A tyrosine projects from a loop of the target, cobyrinic acid a,c-diamide synthase (CobB-cbiA) from Nitrososphaerota, at the site where a helical, 65-residue minibinder is modelled to sit.

Target sequence: MKFLDKELKIPRLVVAGVTSGVGKTSITSAIIYGIKKRGYRIQPFKVGPDYIDPSYLSAISGKDAKNLDVWLMGESELLHSFVKNSTSDISVIEGVMGYYDGFGGKTNYASTHHVASLLKSPTILILDASKTARSIAATALGFAKFHRNSRIVGIILNKIGSKKHESMCKQALASLKVSILGSILRNSESLESRHLGLIPVKEQRSLQNKIRKVSREISDSLDIDKIIQICKNVSELPKVQVKKSKTYSYSSGCT

Starting binder: MDEERRARAREVARRLAAHAEEFKERYPEMSLEELMERIVRRGDYDKLLEEYPEEFEEILEEALR

Here is the predicted structure of the unmutated complex.
Amino acid sequence: MKFLDKELKIPRLVVAGVTSGVGKTSITSAIIYGIKKRGYRIQPFKVGPDYIDPSYLSAISGKDAKNLDVWLMGESELLHSFVKNSTSDISVIEGVMGYYDGFGGKTNYASTHHVASLLKSPTILILDASKTARSIAATALGFAKFHRNSRIVGIILNKIGSKKHESMCKQALASLKVSILGSILRNSESLESRHLGLIPVKEQRSLQNKIRKVSREISDSLDIDKIIQICKNVSELPKVQVKKSKTYSYSSGCT
Amino acid sequence: MDEERRARAREVARRLAAHAEEFKERYPEMSLEELMERIVRRGDYDKLLEEYPEEFEEILEEALR
Repeated sequence: MKFLDKELKIPRLVVAGVTSGVGKTSITSAIIYGIKKRGYRIQPFKVGPDYIDPSYLSAISGKDAKNLDVWLMGESELLHSFVKNSTSDISVIEGVMGYYDGFGGKTNYASTHHVASLLKSPTILILDASKTARSIAATALGFAKFHRNSRIVGIILNKIGSKKHESMCKQALASLKVSILGSILRNSESLESRHLGLIPVKEQRSLQNKIRKVSREISDSLDIDKIIQICKNVSELPKVQVKKSKTYSYSSGCT
Repeated sequence: MDEERRARAREVARRLAAHAEEFKERYPEMSLEELMERIVRRGDYDKLLEEYPEEFEEILEEALR
């Protein structure tokens, strides 16, 4: 394996949520749609071991989605796979569960945070605003400070109920000095990833049209240009070398 | 044979089988062949599968029974 110069400083972004069900699927698809409308090619990734649900990422990006699963792959192989497959202009990584939810529930191991840390990737955090106003700032602060190495650089507000509600959330978040990259109304159409891989072949065209329509509508609520700037403002990846196994031994240690 | 490498291949295969069991419950119409193709392609496991094909097939089939 060899790396091209751009492969070490690959434009990249992690899209994470505070929990499952906050809209990661719809918002990641919308980010991909918006970046593509700006003329960029996207390589999509999904954190974790769900090898079926990422089909919508393939549909919206036009590139086969890949999984990044630390628990199964190990850190070295995950990094190698990310570099190998990042052959587009920008790599977009959809998180799993809550940002800090790791294997076994006791650590950050194999969490979205673990993958983002390994990749030194900026993260946009999706907040569910549906039952809160000022308290959303406490949630955002908690996620920003829970671990020193988190690279949460932006916030997207989902399930906003009104313009007044949006204003209250933005005012509460102002002291955190993070970019608010979009606000999405509660009644916006959404995608449910667990069902996207089961559609019969003859209905897949209809599903692709729905993915595109939902992605376009949500993309209009996002600051895509700023998101692109975030993707490009990245550190170099850690270097990875592939090692071959050798099986030479003169001593006859057969047992 | 490198017994340490084979033991690692078995551990990886068991982890894949655990995920495959969950997927079989969620997607009962998906054959083992379809599941393995998807896992190998999206996880970049083609080299590991090429090195240890019997370990993967046996463990995955056992887990999906």

All structures here are predicted, and every outcome is computed from the modelled interface rather than measured. Each trial edits the current lead, the best binder so far, beginning with the starting sequence.

## Trial 1: Leu16Arg

Leu16, in the binder's first helix, rests against target Leu72. What happens with arginine there?

The edit is computed to be unfavorable and is dropped. The binder has no reliable predicted placement, perhaps because a long, charged side chain suits this hydrophobic spot poorly.

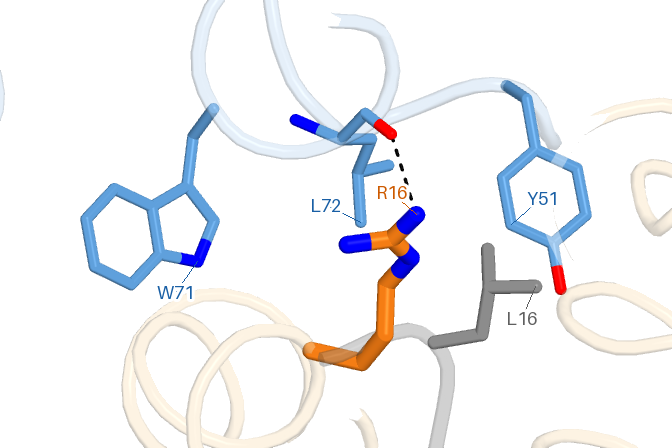
Leu16Arg, with the old side chain gray, the new one orange, and target Tyr51, Trp71 and Leu72 blue. These views use one predicted model apiece and draw its polar contacts as dashes; the text goes by what most predictions agree on, which may be fewer bonds.

## Trial 2: Arg5Ser/Arg15Lys

In the first helix, Arg5 has no lasting target contact, while Arg15 lies against target Trp71 and Leu72 and hydrogen-bonds to the Trp71 backbone. How does Arg5Ser/Arg15Lys fare?

Computed to be favorable, this variant becomes the current lead. Ser5 stays unengaged, and Lys15 preserves arginine's contacts. Binder Arg8 gains a salt bridge to target Glu77, and binder His19 now touches target Leu72 and hydrogen-bonds to Asp69. These additions may explain the gain, though neither edit can be credited alone.

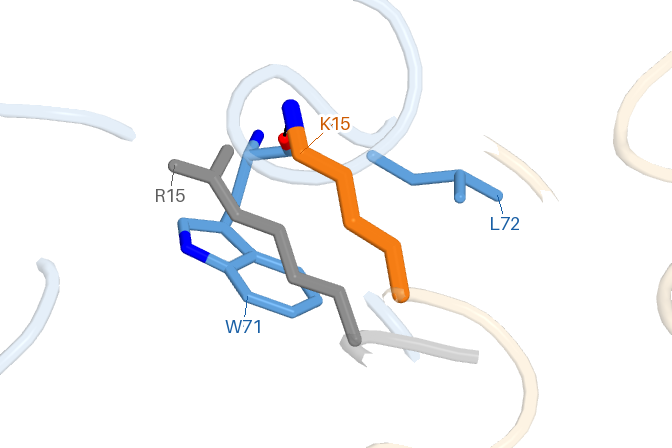
Arg15Lys beside target Trp71 and Leu72.

## Trial 3: Tyr45Arg

Tyr45, in the binder's third helix, covers target Leu72 and Met73 and hydrogen-bonds to Glu77. What does arginine do here?

The change is computed to be strongly unfavorable, so tyrosine stays. No dependable binding arrangement emerges. Arginine could in principle pair with the glutamate, but probably cannot replace an aromatic ring against nonpolar side chains.

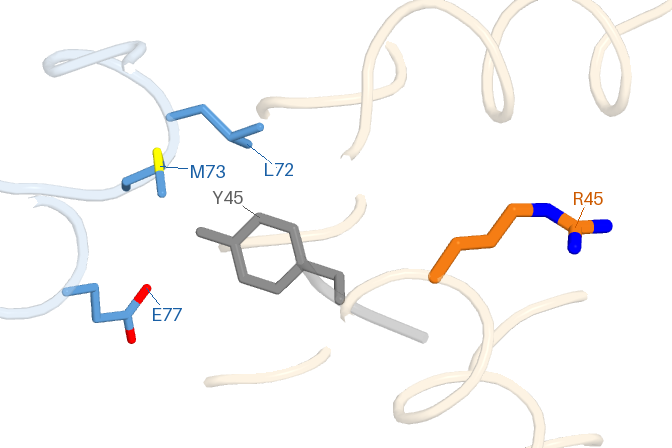
Tyr45Arg, overlaid on the earlier design's pose, with target Leu72, Met73 and Glu77.

## Trial 4: Gly43Thr

Gly43, in the binder's second helix, only grazes target Tyr51 and Met73. What follows from making it threonine?

This is computed to be favorable, and Thr43 joins the current lead. It nestles against target Tyr51 and Leu72, likely filling space that glycine leaves empty. Binder His19 also reaches target Tyr51, and binder Arg42 adds contacts with target Ala65 and Asn67, although binder Arg38 loses its hydrogen bond to the backbone of target Gly197.

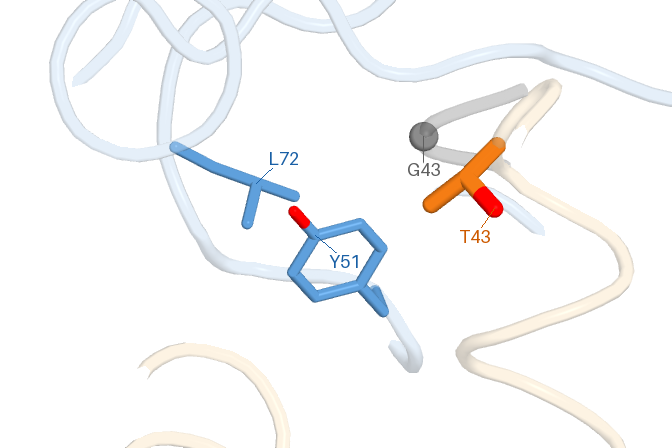
Gly43Thr with target Tyr51 and Leu72.

## Trial 5: Arg8Met/Glu34Asp

From the first helix, Arg8 forms a salt bridge with target Glu77 and hydrogen-bonds to the backbone of Leu72 and Met73. Binder Glu34, in the second helix, has no regular target partner. How does Arg8Met/Glu34Asp compare?

Together the edits are computed to be unfavorable and are discarded. Met8 merely brushes target Thr247, Asp34 remains unengaged, and binder Tyr45 loses its hydrogen bond to target Glu77. Losing arginine's polar contacts is a plausible cause, but this trial cannot separate the edits.

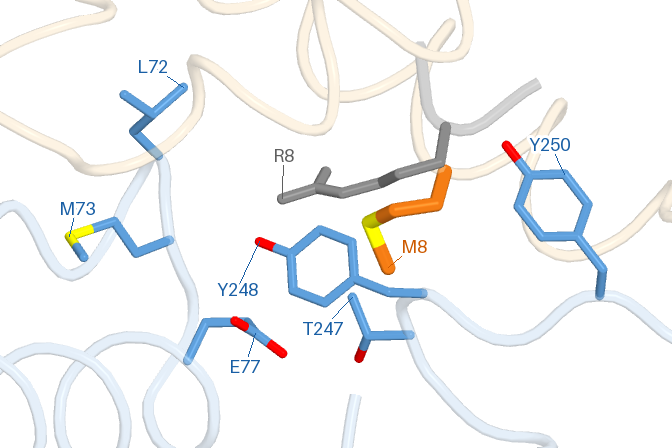
Arg8Met with target Leu72, Met73, Glu77 and Thr247.

## Trial 6: Arg8Ala

What if binder Arg8, with its salt bridge and backbone hydrogen bonds, becomes alanine?

Alanine is computed to be highly unfavorable and is not kept. It makes no sustained target contact. Binder His19 loses target Pro49, and binder Tyr45 loses target Met73 and its bond to Glu77, suggesting that arginine also steadies the surrounding interface.

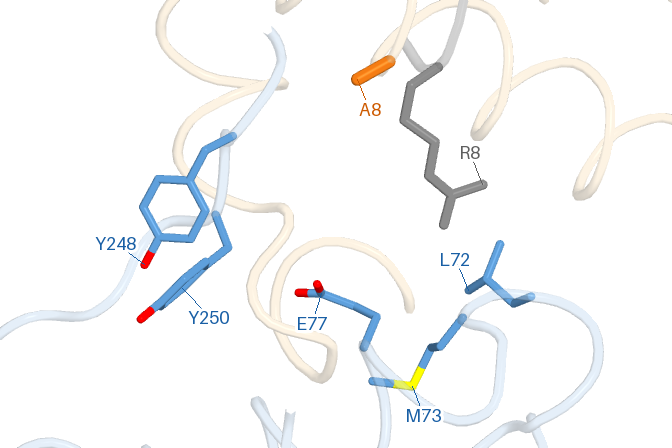
Arg8Ala with target Leu72, Met73 and Glu77.

## Trial 7: Arg8Met

Binder Arg8 still bonds to target Leu72, Met73 and Glu77. What does methionine do on its own?

Alone, it is computed to be strongly unfavorable, and Arg8 remains. The binder's position becomes uncertain. Methionine offers length without the charge or hydrogen-bond donors this spot seems to need. The contacts do not explain the milder loss alongside Glu34Asp.

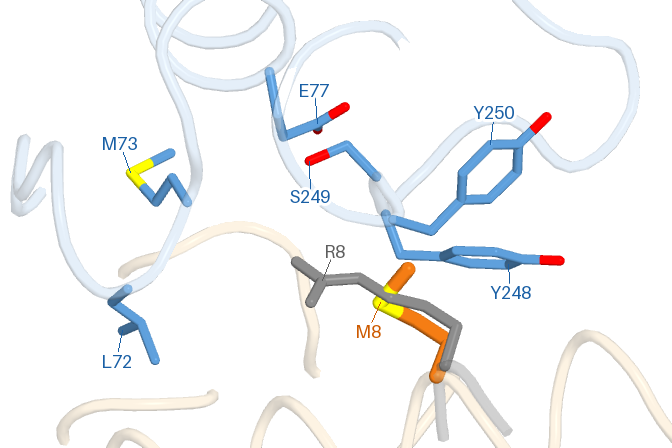
Arg8Met with target Leu72, Met73, Glu77 and Tyr248.

## Trial 8: Met30Leu

Met30, in a binder loop, leans on target Ile52. How does leucine compare?

The swap is computed to be roughly neutral, so the current lead keeps methionine. Leu30 meets target Leu198 instead, and binder Arg38 regains its hydrogen bond to target Gly197. One hydrophobic contact apparently substitutes for another.

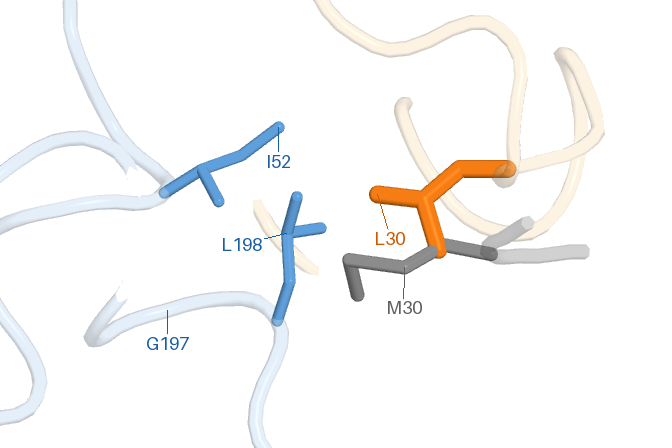
Met30Leu among target Ile52, Gly197 and Leu198.

## Trial 9: Glu11Met

Glu11, in the binder's first helix, has no persistent contact with the target. What is the effect of methionine?

The edit is computed to be unfavorable and is set aside. Met11 is equally unengaged, yet binder Arg8 and Tyr45 lose their contacts with target Met73. The effect seems indirect; the glutamate may help position Arg8, a helical turn away.

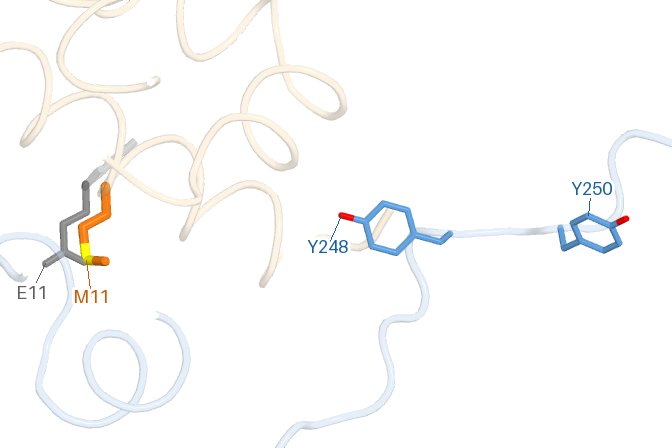
Glu11Met with target Tyr248 and Tyr250.

## Trial 10: Glu29Arg

Glu29, in a binder loop, lies against target Leu198. What comes of reversing its charge with arginine?

The reversal is computed to be very unfavorable, and glutamate stays. The prediction cannot place the binder reliably. Altered local electrostatics may contribute, but the leucine contact alone does not explain so large a loss.

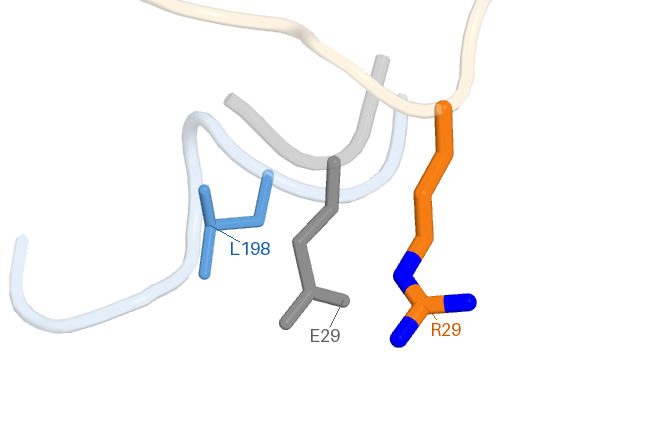
Glu29Arg beside target Leu198.

## Trial 11: Arg8Trp/Glu11Asp

Binder Arg8 bonds to target Leu72, Met73 and Glu77, while binder Glu11 has no stable target partner. What does Arg8Trp/Glu11Asp do?

The current lead stands, as the pair is computed to be unfavorable. Neither new residue engages the target consistently. Binder Lys15 loses its hydrogen bond to target Trp71, and binder Tyr45 loses target Met73 and its bond to Glu77. This fits a need for Arg8, although Asp11 may contribute.

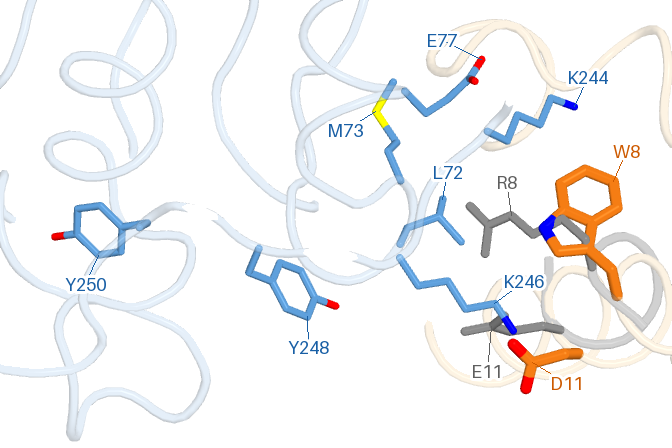
Arg8Trp/Glu11Asp with target Leu72, Met73, Glu77, Tyr248 and Tyr250.

## Trial 12: Phe23Ile

Phe23, late in the binder's first helix, contacts target Pro49. How does isoleucine fare?

Isoleucine is computed to be favorable and enters the current lead. It presses against target Tyr51 and Ile52, while binder Thr43 and Tyr45 add packing with target Met73 and Glu77, respectively. The compact, branched side chain probably fits this nonpolar surface better than a ring.

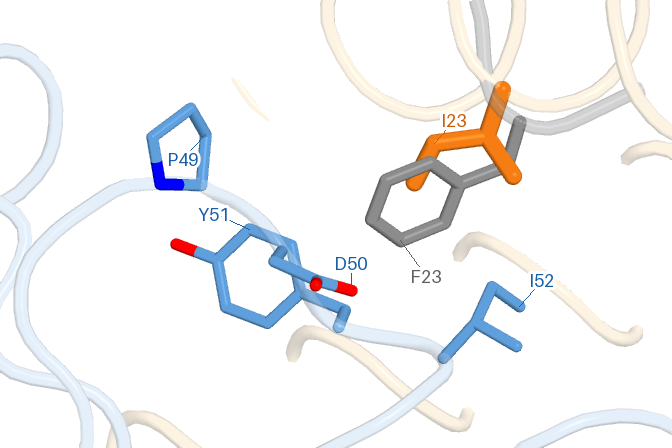
Phe23Ile with target Pro49, Asp50, Tyr51 and Ile52.

## Trial 13: Leu16Ala

Binder Leu16 still rests against target Leu72. What happens when it is shortened to alanine?

The shortening is computed to be favorable and is carried forward. Ala16 only skims target Leu72, so added contact does not explain the gain. Given the arginine result, a small side chain may simply relieve crowding.

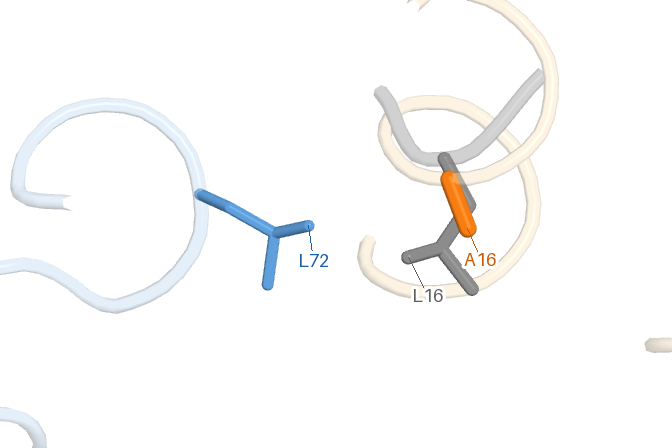
Leu16Ala beside target Leu72.

## Trial 14: Leu35Ile/Thr43Trp

In the binder's second helix, Leu35 just reaches target Ile52, and Thr43 sits against target Tyr51, Leu72 and Met73. How does Leu35Ile/Thr43Trp compare?

This combination, computed to be strongly unfavorable, is dropped. It yields no trustworthy model of the complex. Tryptophan may overfill the space that threonine fits, though Ile35 cannot be ruled out as a cause.

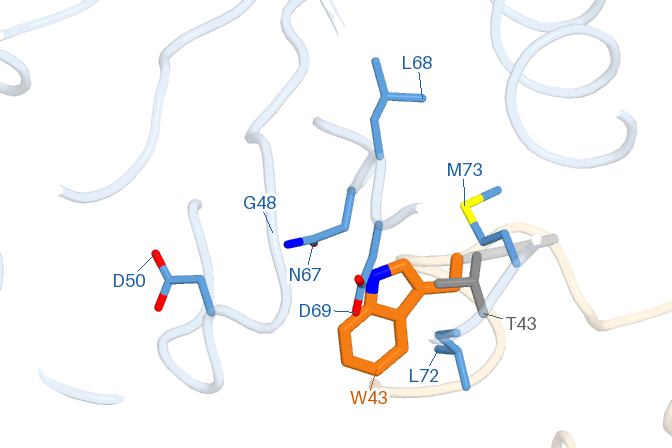
Thr43Trp with target Asn67, Asp69, Leu72 and Met73.

## Trial 15: Arg38Phe

Arg38, in the binder's second helix, lies across target Tyr51 and Ile52. What does phenylalanine do there?

Phenylalanine is computed to be highly unfavorable, so arginine is retained. Where the variant would sit is unclear. The position may need a flexible chain that packs along its length while turning a charged tip toward water.

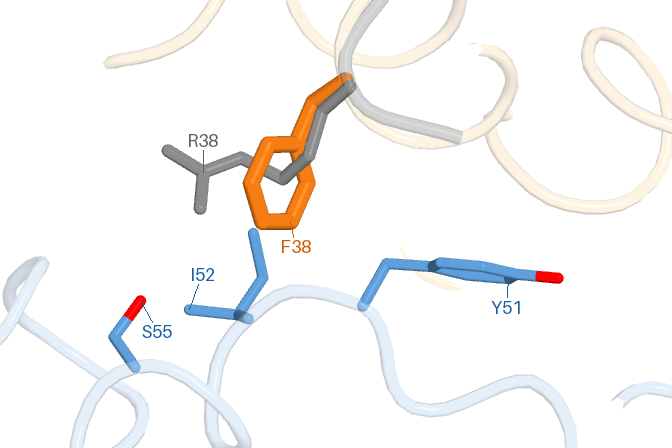
Arg38Phe, overlaid on the earlier design's pose, with target Tyr51, Ile52 and Ser55.

## Trial 16: His19Ser

His19, in the binder's first helix, touches target Pro49, Tyr51 and Trp71 and hydrogen-bonds to Asp69. How does serine fare?

Serine is computed to be unfavorable and is not adopted. It makes only glancing contact with target Tyr51, Trp71 and Leu72. Binder Tyr27, Leu35 and Asp44 gain contacts with target Asp53, Ile52 and Lys84, respectively, but these apparently cannot replace a ring that both packs and hydrogen-bonds.

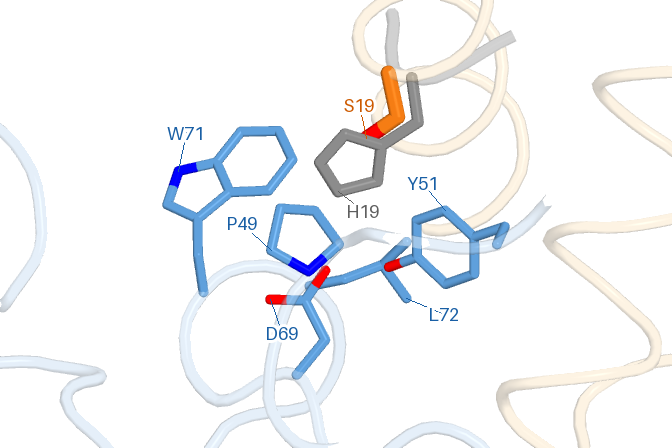
His19Ser with target Pro49, Tyr51, Asp69, Trp71 and Leu72.

## What the predictions favor

The best design carries Arg5Ser/Arg15Lys/Leu16Ala/Phe23Ile/Gly43Thr and is computed to be far more favorable than the start.

Final binder: MDEESRARAREVARKAAAHAEEIKERYPEMSLEELMERIVRRTDYDKLLEEYPEEFEEILEEALR

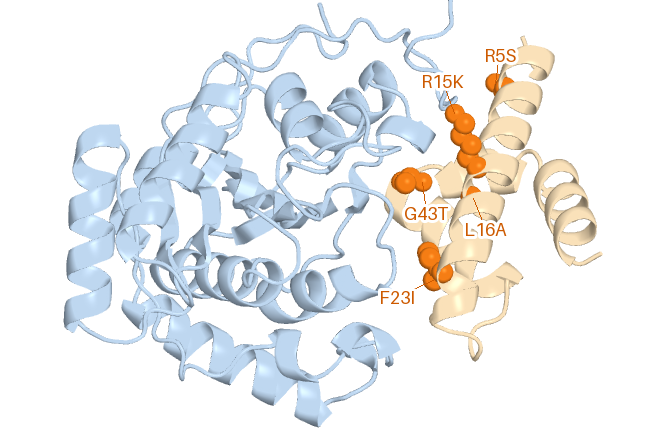
The final complex, with the target pale blue, the binder pale orange and side chains that differ from the start as orange spheres.

The predictions favor a closely fitted cover over target Tyr51, Ile52, Trp71, Leu72 and Met73. On the binder, that means a hydrogen-bonding ring at His19 and Tyr45, compact branched side chains at Ile23 and Thr43, a small one at Ala16, and long, flexible ones at Lys15 and Arg38. Position 30 accepts methionine or leucine.

Polar contacts border this patch. Binder Arg8 links target Glu77 with the backbone of Leu72 and Met73, and every replacement tried fares worse. Binder Arg41, Arg42 and Asp44, untested here, bond to target Ala65, Lys66, Asn67, Ser81 and Asn85.

The predictions argue against arginine at binder positions 16, 29 and 45, phenylalanine at 38, serine at 19 and probably great bulk at 43. They also favor keeping binder Glu11, even though it has no lasting contact with the target.